User: The target is a fibronectin-binding domain-containing protein from Archaea, possibly just one domain of it. Where does this 90-residue minibinder sit on it?

Target sequence: MTLEEVGSMAEELRRLPGPYEILELRDGETAILRIVSWERGSIVIHPRYPGAPPEKEIPVLRVHVPETVKPYPPRYWDITAKTLQAQLLPLLTEPGYENYEYVITAHGVAPRKRFTLERRPL

Starting binder: SRMSDARQLLKKLKRLARKVSDKAVVKRARQNIAEIEQIARDPVLSNRQWGRIIDAGINAGEGLGKANENIAADPLVRQIFELVRAITLA

Predicted structure:
Amino acid sequence: MTLEEVGSMAEELRRLPGPYEILELRDGETAILRIVSWERGSIVIHPRYPGAPPEKEIPVLRVHVPETVKPYPPRYWDITAKTLQAQLLPLLTEPGYENYEYVITAHGVAPRKRFTLERRPL
Amino acid sequence: SRMSDARQLLKKLKRLARKVSDKAVVKRARQNIAEIEQIARDPVLSNRQWGRIIDAGINAGEGLGKANENIAADPLVRQIFELVRAITLA
């Protein structure tokens, strides 16, 4: 490779979609997110509960975040918790959703885990 | 496997670093190599840990590969980036 090609390849690799990144919050943990774009999708998981299928496709809300929020690729979080998706999606469908910080706090542990969601102007 | 690719990435980065004479370039690359080495001690890695390996691998590969035209042309540089791509897309 040339010196220029080394630089170009490095930048290409930084832009690749990486492994799926599920937003996981333990009891009492808070995430502060700046969301620059979002999309609906699905991912394949490998559930471990008794009787679970070896693979399960689940719906996700994927939120893209700047490098300052997630300094390593991939530059997104997948939200798998249905209650959190239901709380967040109406806010993300509003024009100007990108002008807020989203403050998400988890309460309890599965199966009773719940979230508080605030937003505040940037 | 993804862990096997990470171990090969480390091996090739260390080999490439031995070919670079610029001590400042090598020192910066060794910091990234040490981070990959530390993370890879765990038998099962989170996606965050994989992301750190990917970033460190890119930073080390680019830093070493830009040392001069002879190093950039070394087959190890392309092999390092191909391993990073494989780890990223696994």
């Amino acid at each position: 490779m040339t010196l220029e090609e080394v630089g170009s390849m490095a930048e290409e690799l930084r832009r690749l979609p990486g492994p799926y990144e599920i937003l996981e919050l333990r009891d009492g943990e808070t995430a502060i997110l700046r969301i620059v774009s979002w999309e609906r999708g699905s991912i394949v998981i490998h559930p471990r509960y008794p009787g679970a299928p070896p693979e399960k496709e689940i719906p996700v809300l994927r939120v893209h975040v700047p490098e300052t929020v997630k300094p390593y690729p991939p530059r997104y979080w997948d939200i798998t918790a249905k209650t959190l998706q239901a709380q967040l999606l109406p806010l993300l469908t509003e024009p100007g959703y990108e002008n807020y910080e989203y403050v998400i706090t988890a309460h309890g542990v599965a199966p009773r885990k719940r979230f508080t969601l605030e937003r505040r102007p940037l | 496997s993804r862990m096997s690719d990470a171990r090969q990435l480390l091996k090739k980065l260390k080999r490439l670093a031995r070919k670079v004479s610029d001590k400042a370039v090598v020192k910066r690359a060794r910091q990234n190599i040490a981070e990959i080495e530390q993370i890879a001690r765990d038998p099962v890695l989170s996606n965050r840990q994989w992301g750190r390996i990917i970033d460190a691998g890119i930073n080390a590969g680019e830093g070493l590969g830009k040392a001069n035209e002879n190093i950039a042309a070394d087959p190890l540089v392309r092999q390092i980036f191909e391993l990073v791509r494989a780890i990223t897309l696994a």

Reply: The site runs along the target's N-terminal helix and onto nearby loops. The structures are predictions, and every binding outcome is inferred from them, with nothing measured.

The target offers a nonpolar strip made of Met1, Leu3, Val6, Met9, Ala10, Leu13 and Leu16, bordered by charged Glu12 and Arg14. Binder helices 3 and 5 cover most of it, while helix 4 meets the start of the target chain. The early part of helix 3 also reaches two target loops, one around Pro19 to Glu21 and the other at Tyr72 to Pro74. Each mutant is compared with the reference, meaning the best design so far, which is initially the starting binder.

User: What does Arg78 to Val do in binder helix 5?

Reply: Predicted binding is unchanged, so the swap is not kept. Arginine rests against target Met1, and valine does too. A short hydrocarbon side chain apparently serves as well here as the long stem of arginine.

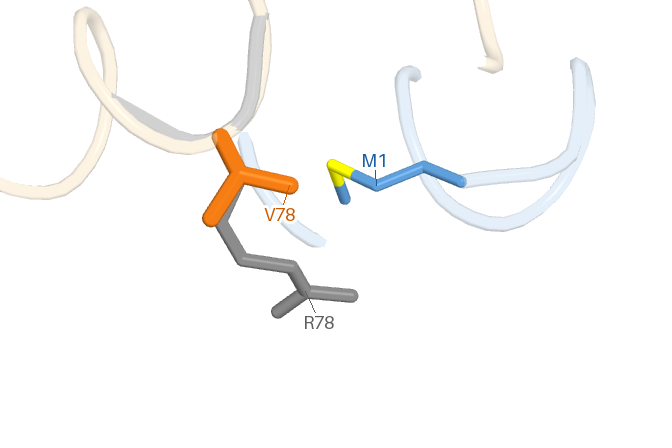
Arg78 to Val beside target Met1, with the old binder laid onto the new pose, the old side chain gray, the new one orange and the target residue blue. These views use one predicted model apiece and draw its polar contacts as dashes; the text goes by what most predictions agree on, which may be fewer bonds.

User: And Asn59 to Val, in helix 3?

Reply: This is predicted to be tolerated, and the reference stays. Asparagine hydrogen-bonds to target Arg14, whereas valine has no polar group and only grazes it. That bond seems to add little, perhaps because water can replace it.

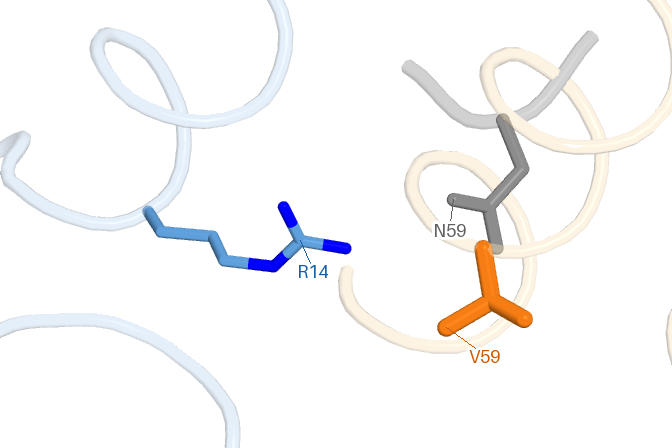
Asn59 to Val, shown with target Arg14.

User: What about reversing a charge in helix 4, with Glu69 to Lys?

Reply: The mutant's predicted binding is about the same, and Glu69 remains. Both side chains lie against target Leu3. Leucine is uncharged, so the contact probably uses their methylene groups, whichever charge sits at the tip.

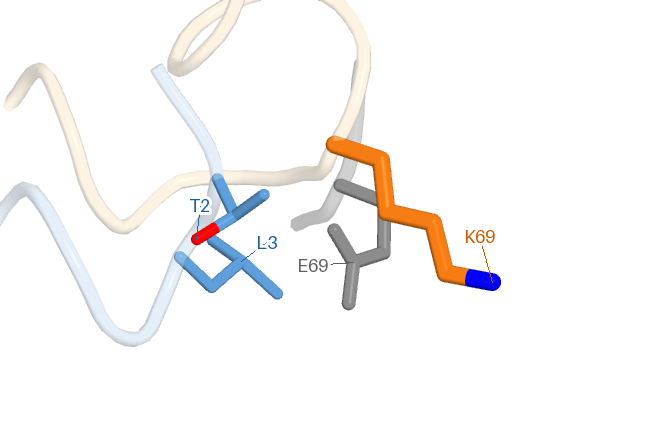
Glu69 to Lys near target Thr2 and Leu3.

User: How does Glu69 to Phe compare?

Reply: Predicted binding is again unchanged, and the swap is left out. The ring takes over the contact with target Leu3. Elsewhere, binder Trp50 meets target Pro19, while binder Ala72 loses target Thr2. Phenylalanine is a natural partner for leucine, but that match brings no net computed gain.

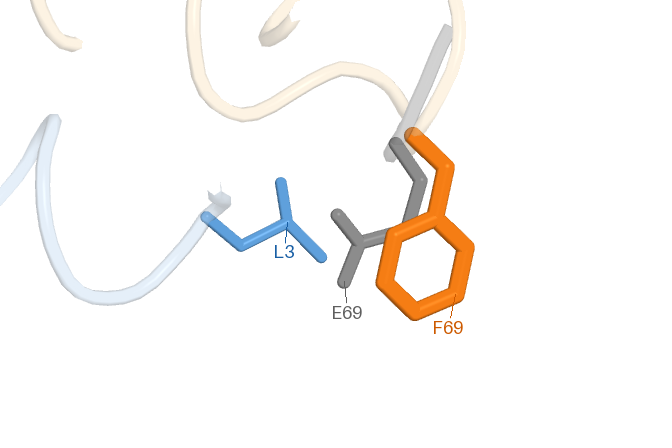
Glu69 to Phe beside target Leu3, with the old binder superimposed on the new pose.

User: Back in helix 5, what happens with Arg78 to Glu?

Reply: It is predicted to be tolerated, without displacing the reference. Glutamate hardly reaches target Met1, which arginine leans on. Meanwhile binder Arg48 gains a salt bridge to target Glu21, and binder Arg52 settles against target Tyr72. These may offset the loss, or the side chain at binder position 78 may simply matter little.

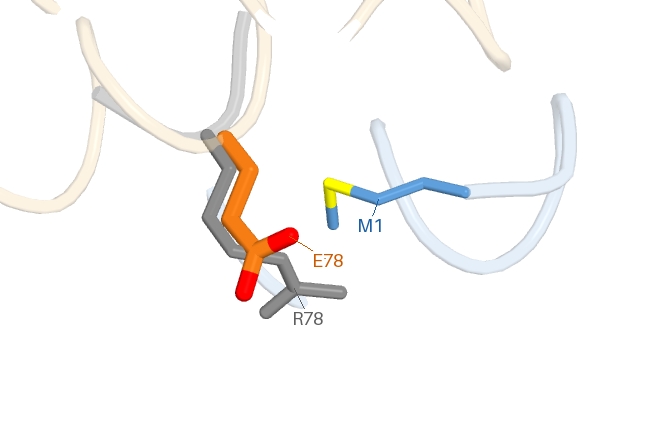
Arg78 to Glu, shown with target Met1.

User: What comes of Gly51 to Asn, in helix 3?

Reply: Predicted binding is stronger, and this mutant becomes the reference. Glycine only brushes target Tyr72 and Pro73. Asparagine hydrogen-bonds to the backbone of target Pro19 and to target Glu21, and fits against target Pro19 and Pro74.

An amide can donate hydrogen bonds to both a backbone carbonyl and a carboxylate, which suits this spot. The likely benefit is that one compact side chain now engages both target loops.

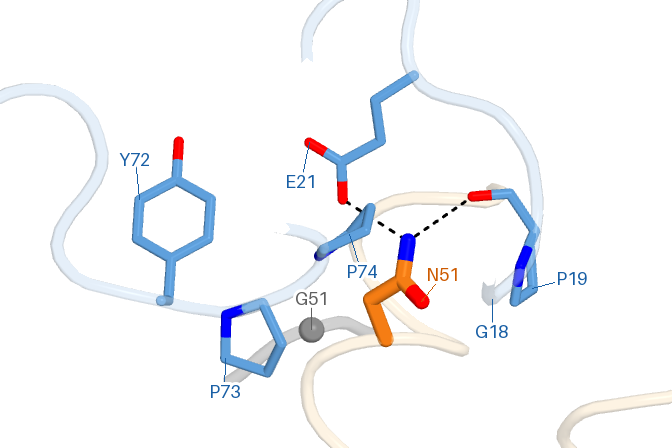
Gly51 to Asn among target Gly18, Pro19, Glu21, Tyr72, Pro73 and Pro74.

User: With Asn51 in the binder, what does Ala73 to Ile do in helix 4?

Reply: It is computed to be unfavorable and is dropped. Alanine shares a backbone-to-backbone hydrogen bond with target Met1, but isoleucine finds no lasting contact with the target, and the binder shifts.

Binder Asp74 now touches target Met1 and bonds to its backbone, and binder Lys66 replaces Glu69 against target Leu3. Binder Arg48 stops resting on target Tyr72, while binder Glu62 moves away from the like charge of target Glu11. The bulky, branched side chain may not fit where the two backbones approach, and the rearrangement evidently does not compensate.

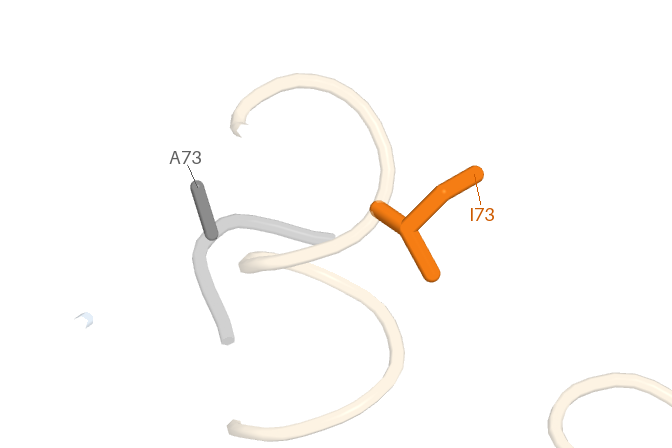
Ala73 to Ile, with the old binder overlaid on the new pose and no target residue near enough to draw.

User: And next door, Ala72 to Asp?

Reply: Predicted binding is reduced, so alanine stays. It makes its own backbone hydrogen bond with target Met1 and nestles against target Thr2 and Leu3, whereas aspartate only skims Met1 and Thr2. Binder Ala73 also loses its backbone bond, and the packing of binder Glu69 on target Leu3 and binder Arg48 on target Tyr72 disappears.

Binder Lys66, Ile71 and Val77 pick up target Leu3, Val6 and Met1, respectively. Even so, a larger, charged group that prefers water seems to spoil the close pairing with the target's N-terminus.

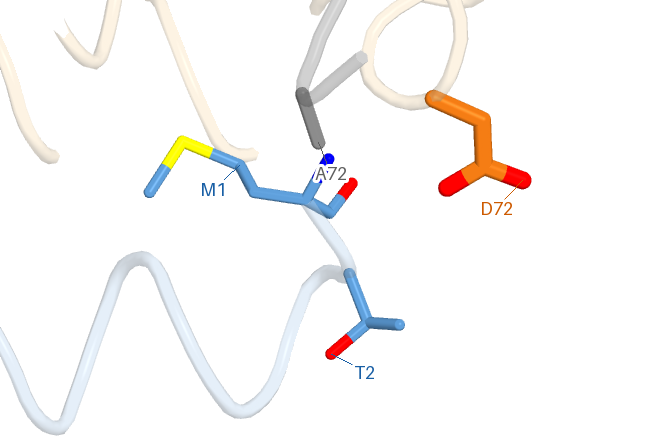
Ala72 to Asp near target Met1 and Thr2, with the old binder laid onto the new pose.

User: How does Gly61 to Ala fare in helix 3?

Reply: This mutant has weaker predicted binding and is set aside. Either residue makes only glancing contact with target Val6. Binder Phe81 gains target Ala10, and binder Arg48 no longer lies against target Tyr72. The contacts do not clearly explain the result, though an added methyl might disturb how the helices sit.

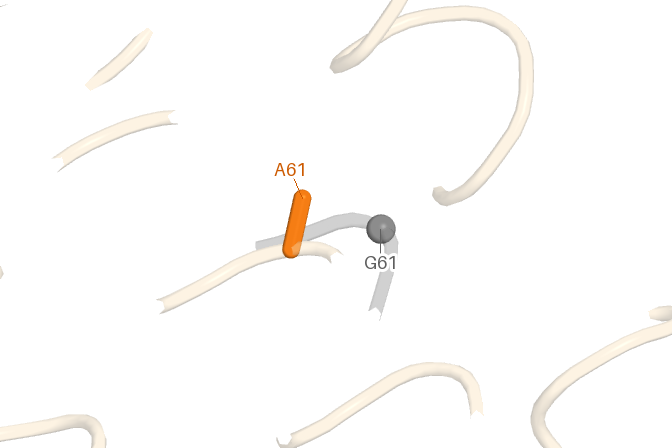
Gly61 to Ala, with no target residue close enough to be shown.

User: What about Thr88 to His, near the end of helix 5?

Reply: The swap is predicted to be damaging, and threonine is retained. Both residues sit against target Leu16, and binder Phe81 again gains target Ala10, so no lost contact accounts for it. Possibly the larger, polar ring fits the leucine less well than compact threonine does.

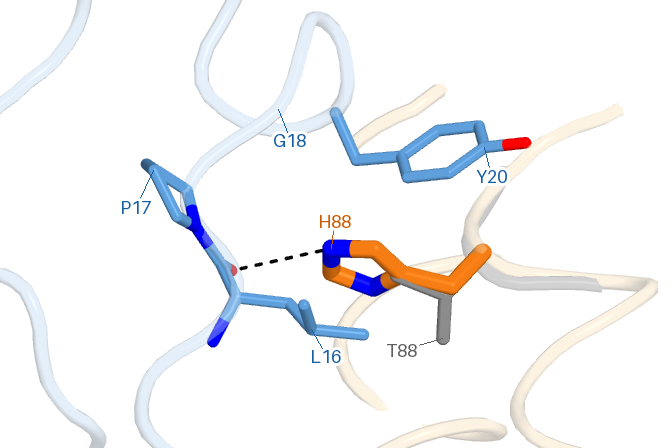
Thr88 to His with target Leu16, Pro17, Gly18 and Tyr20, the old binder superimposed on the new pose.

User: Returning to helix 4, what does Glu69 to Tyr give?

Reply: Predicted binding is level with the reference, which keeps glutamate. Tyrosine has only a faint contact with target Leu3, where glutamate has a fuller one. Binder Asn51 gains target Pro73, and binder Ala72 loses target Thr2. With lysine and phenylalanine also tolerated, this position appears fairly indifferent to side-chain chemistry.

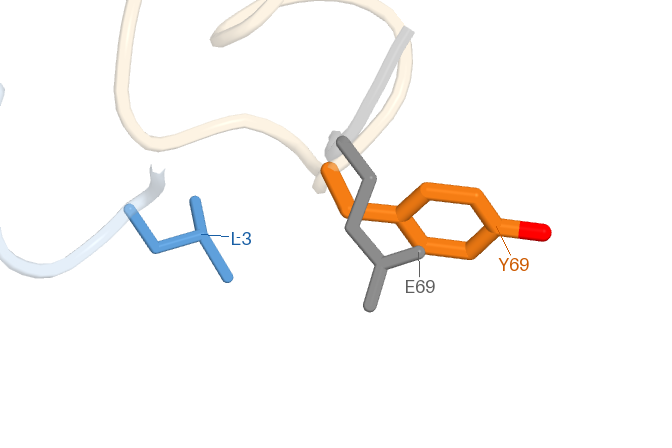
Glu69 to Tyr beside target Leu3.

User: And Lys66 to Arg, in helix 3?

Reply: It is computed to be neutral and is not carried forward. Arginine lies against target Val6 just as lysine does, and binder Asp55 picks up target Tyr72. Both side chains offer a hydrocarbon stem and a positive tip, which probably makes them interchangeable here.

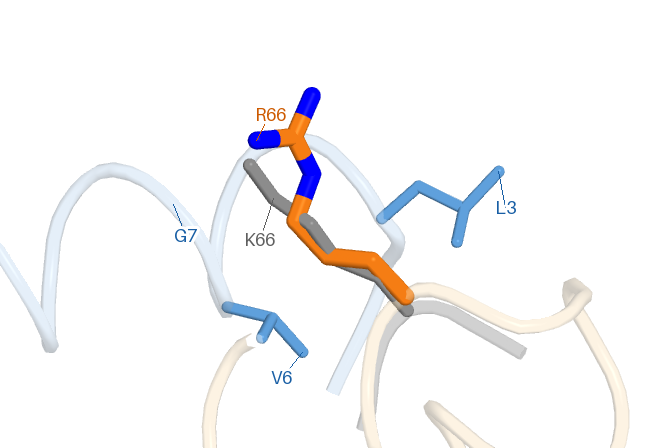
Lys66 to Arg near target Leu3, Val6 and Gly7.

User: In the same helix, what is the effect of Asp55 to Asn?

Reply: Predicted binding is unchanged, as is the reference. Aspartate rests on target Pro73, and asparagine reaches both Pro73 and Tyr72. Removing the charge while keeping the shape seems to accomplish little, even with the added contact.

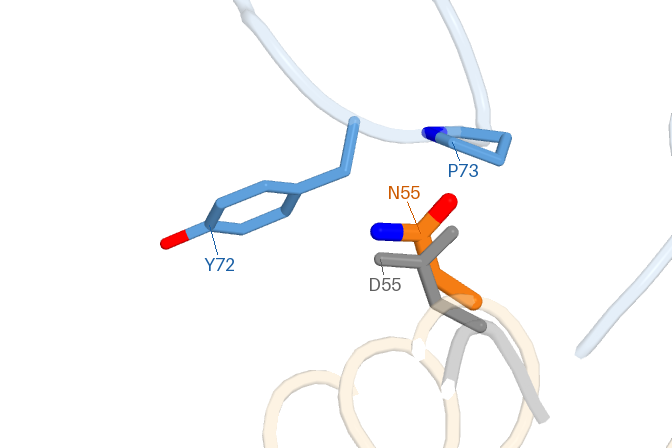
Asp55 to Asn, shown with target Tyr72 and Pro73.

User: What happens with Arg48 to Met, early in helix 3?

Reply: Predicted binding is weaker, so arginine stays. In the reference it forms a salt bridge with target Glu21, and it both hydrogen-bonds to and lies against target Tyr72. Methionine trades all of this for a contact with target Trp77. It is long and flexible but lacks arginine's charge and hydrogen-bond donors, which suggests that those features matter at these loops.

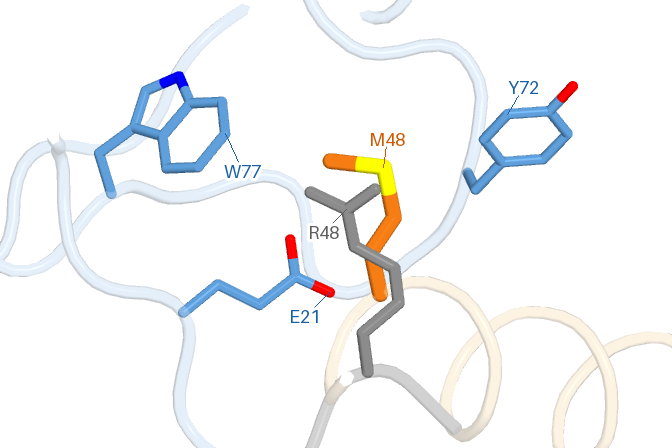
Arg48 to Met among target Glu21, Tyr72 and Trp77.

User: How about Val84 to Ala, in helix 5?

Reply: This is predicted to be tolerated, though it is not adopted. Valine presses against target Leu13, which alanine scarcely reaches, and binder Phe81 gains target Ala10. Binder Ile58, Phe81 and Arg85 also cover that leucine in the reference, perhaps making valine's share dispensable.

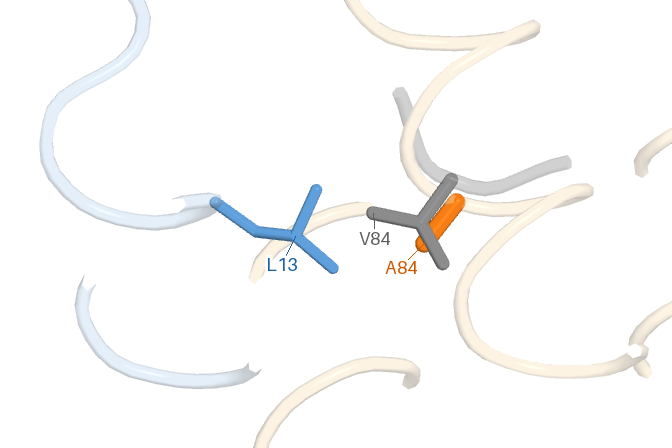
Val84 to Ala beside target Leu13.

User: What does Glu62 to Tyr do in helix 3?

Reply: Predicted binding stays about the same, and the reference holds. Glutamate touches target Ala10 and forms a salt bridge with target Arg14, but it also sits near negatively charged target Glu11. Tyrosine gives up both the attraction and the repulsion and spreads over target Val6, Gly7 and Ala10, while binder Asn51 gains target Pro73. The gains and losses plausibly cancel.

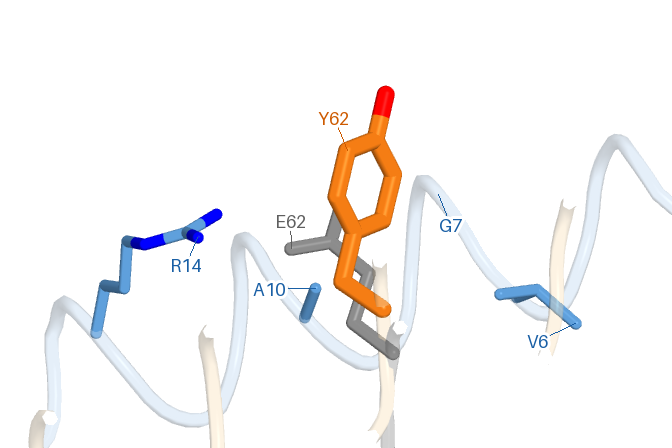
Glu62 to Tyr with target Val6, Gly7, Ala10 and Arg14.

User: And Asp55 to Gly, also in helix 3?

Reply: Predicted binding is improved, making this mutant the reference. Glycine keeps only a trace of aspartate's contact with target Pro73. Binder Asn51, one helical turn away, now lies against target Tyr72, while binder Arg48 gives up its packing on that residue.

Since asparagine at position 55 makes no difference, charge removal alone is an unlikely explanation. Removing the side chain may instead leave room for the target loop to settle around binder Asn51, outweighing glycine's usual cost in a helix.

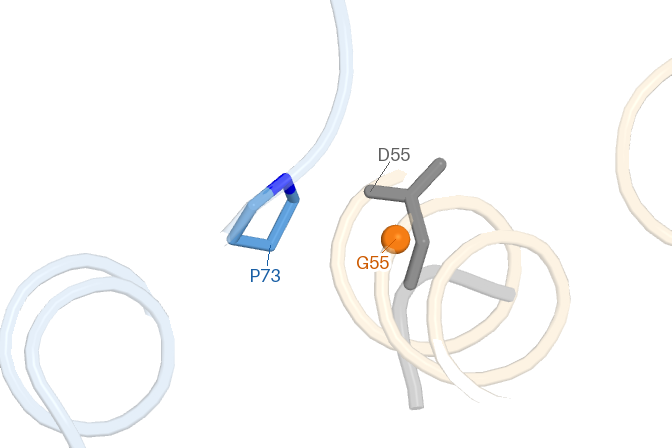
Asp55 to Gly beside target Pro73.

User: Which design is best overall?

Reply: It is the one carrying Gly51 to Asn and Asp55 to Gly. Its predicted binding is far stronger than the starting binder's, and its interface is modelled with confidence.

Final binder: SRMSDARQLLKKLKRLARKVSDKAVVKRARQNIAEIEQIARDPVLSNRQWNRIIGAGINAGEGLGKANENIAADPLVRQIFELVRAITLA

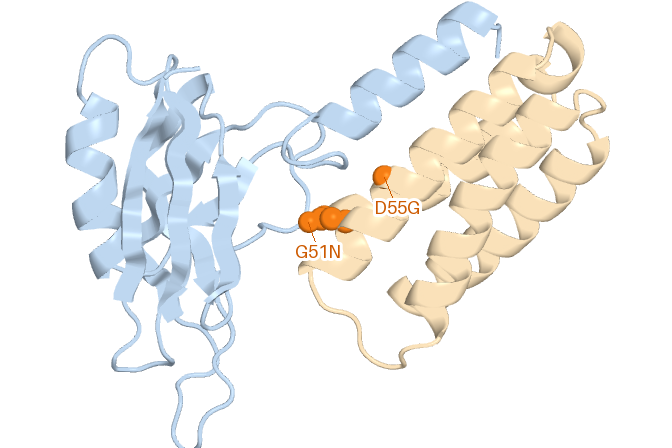
The whole final complex, with the target pale blue, the binder pale orange and the side chains that differ from the start as orange spheres.

User: So what does this target want from a binder?

Reply: At the target's loops, the predictions favor hydrogen-bonding side chains with room beside them. Binder Asn51 links both loops, binder Arg48 meets target Glu21 and hydrogen-bonds to target Tyr72, and glycine is preferred at binder position 55. At the target's N-terminus, they favor small residues, binder Ala72 and Ala73, whose backbones pair with target Met1.

Between these ends, the modelled interface rests on nonpolar binder Ile58 and Phe81 against the target helix. Binder Arg85 adds a salt bridge to target Glu12, and at the loops binder Asn47 bonds to the backbone of target Tyr20. No mutant tests these four, so their importance is inferred from contacts alone. Binder positions 59, 62, 66, 69, 78 and 84 accept the swaps tried without a predicted gain.

The predictions argue against a bulky branch at binder position 73, an acidic group at 72, methionine at 48, histidine at 88 and even an added methyl at 61. Overall, they favor a binder that covers the nonpolar strip, stays small where the chains come close, and offers hydrogen-bond donors to the target's loops.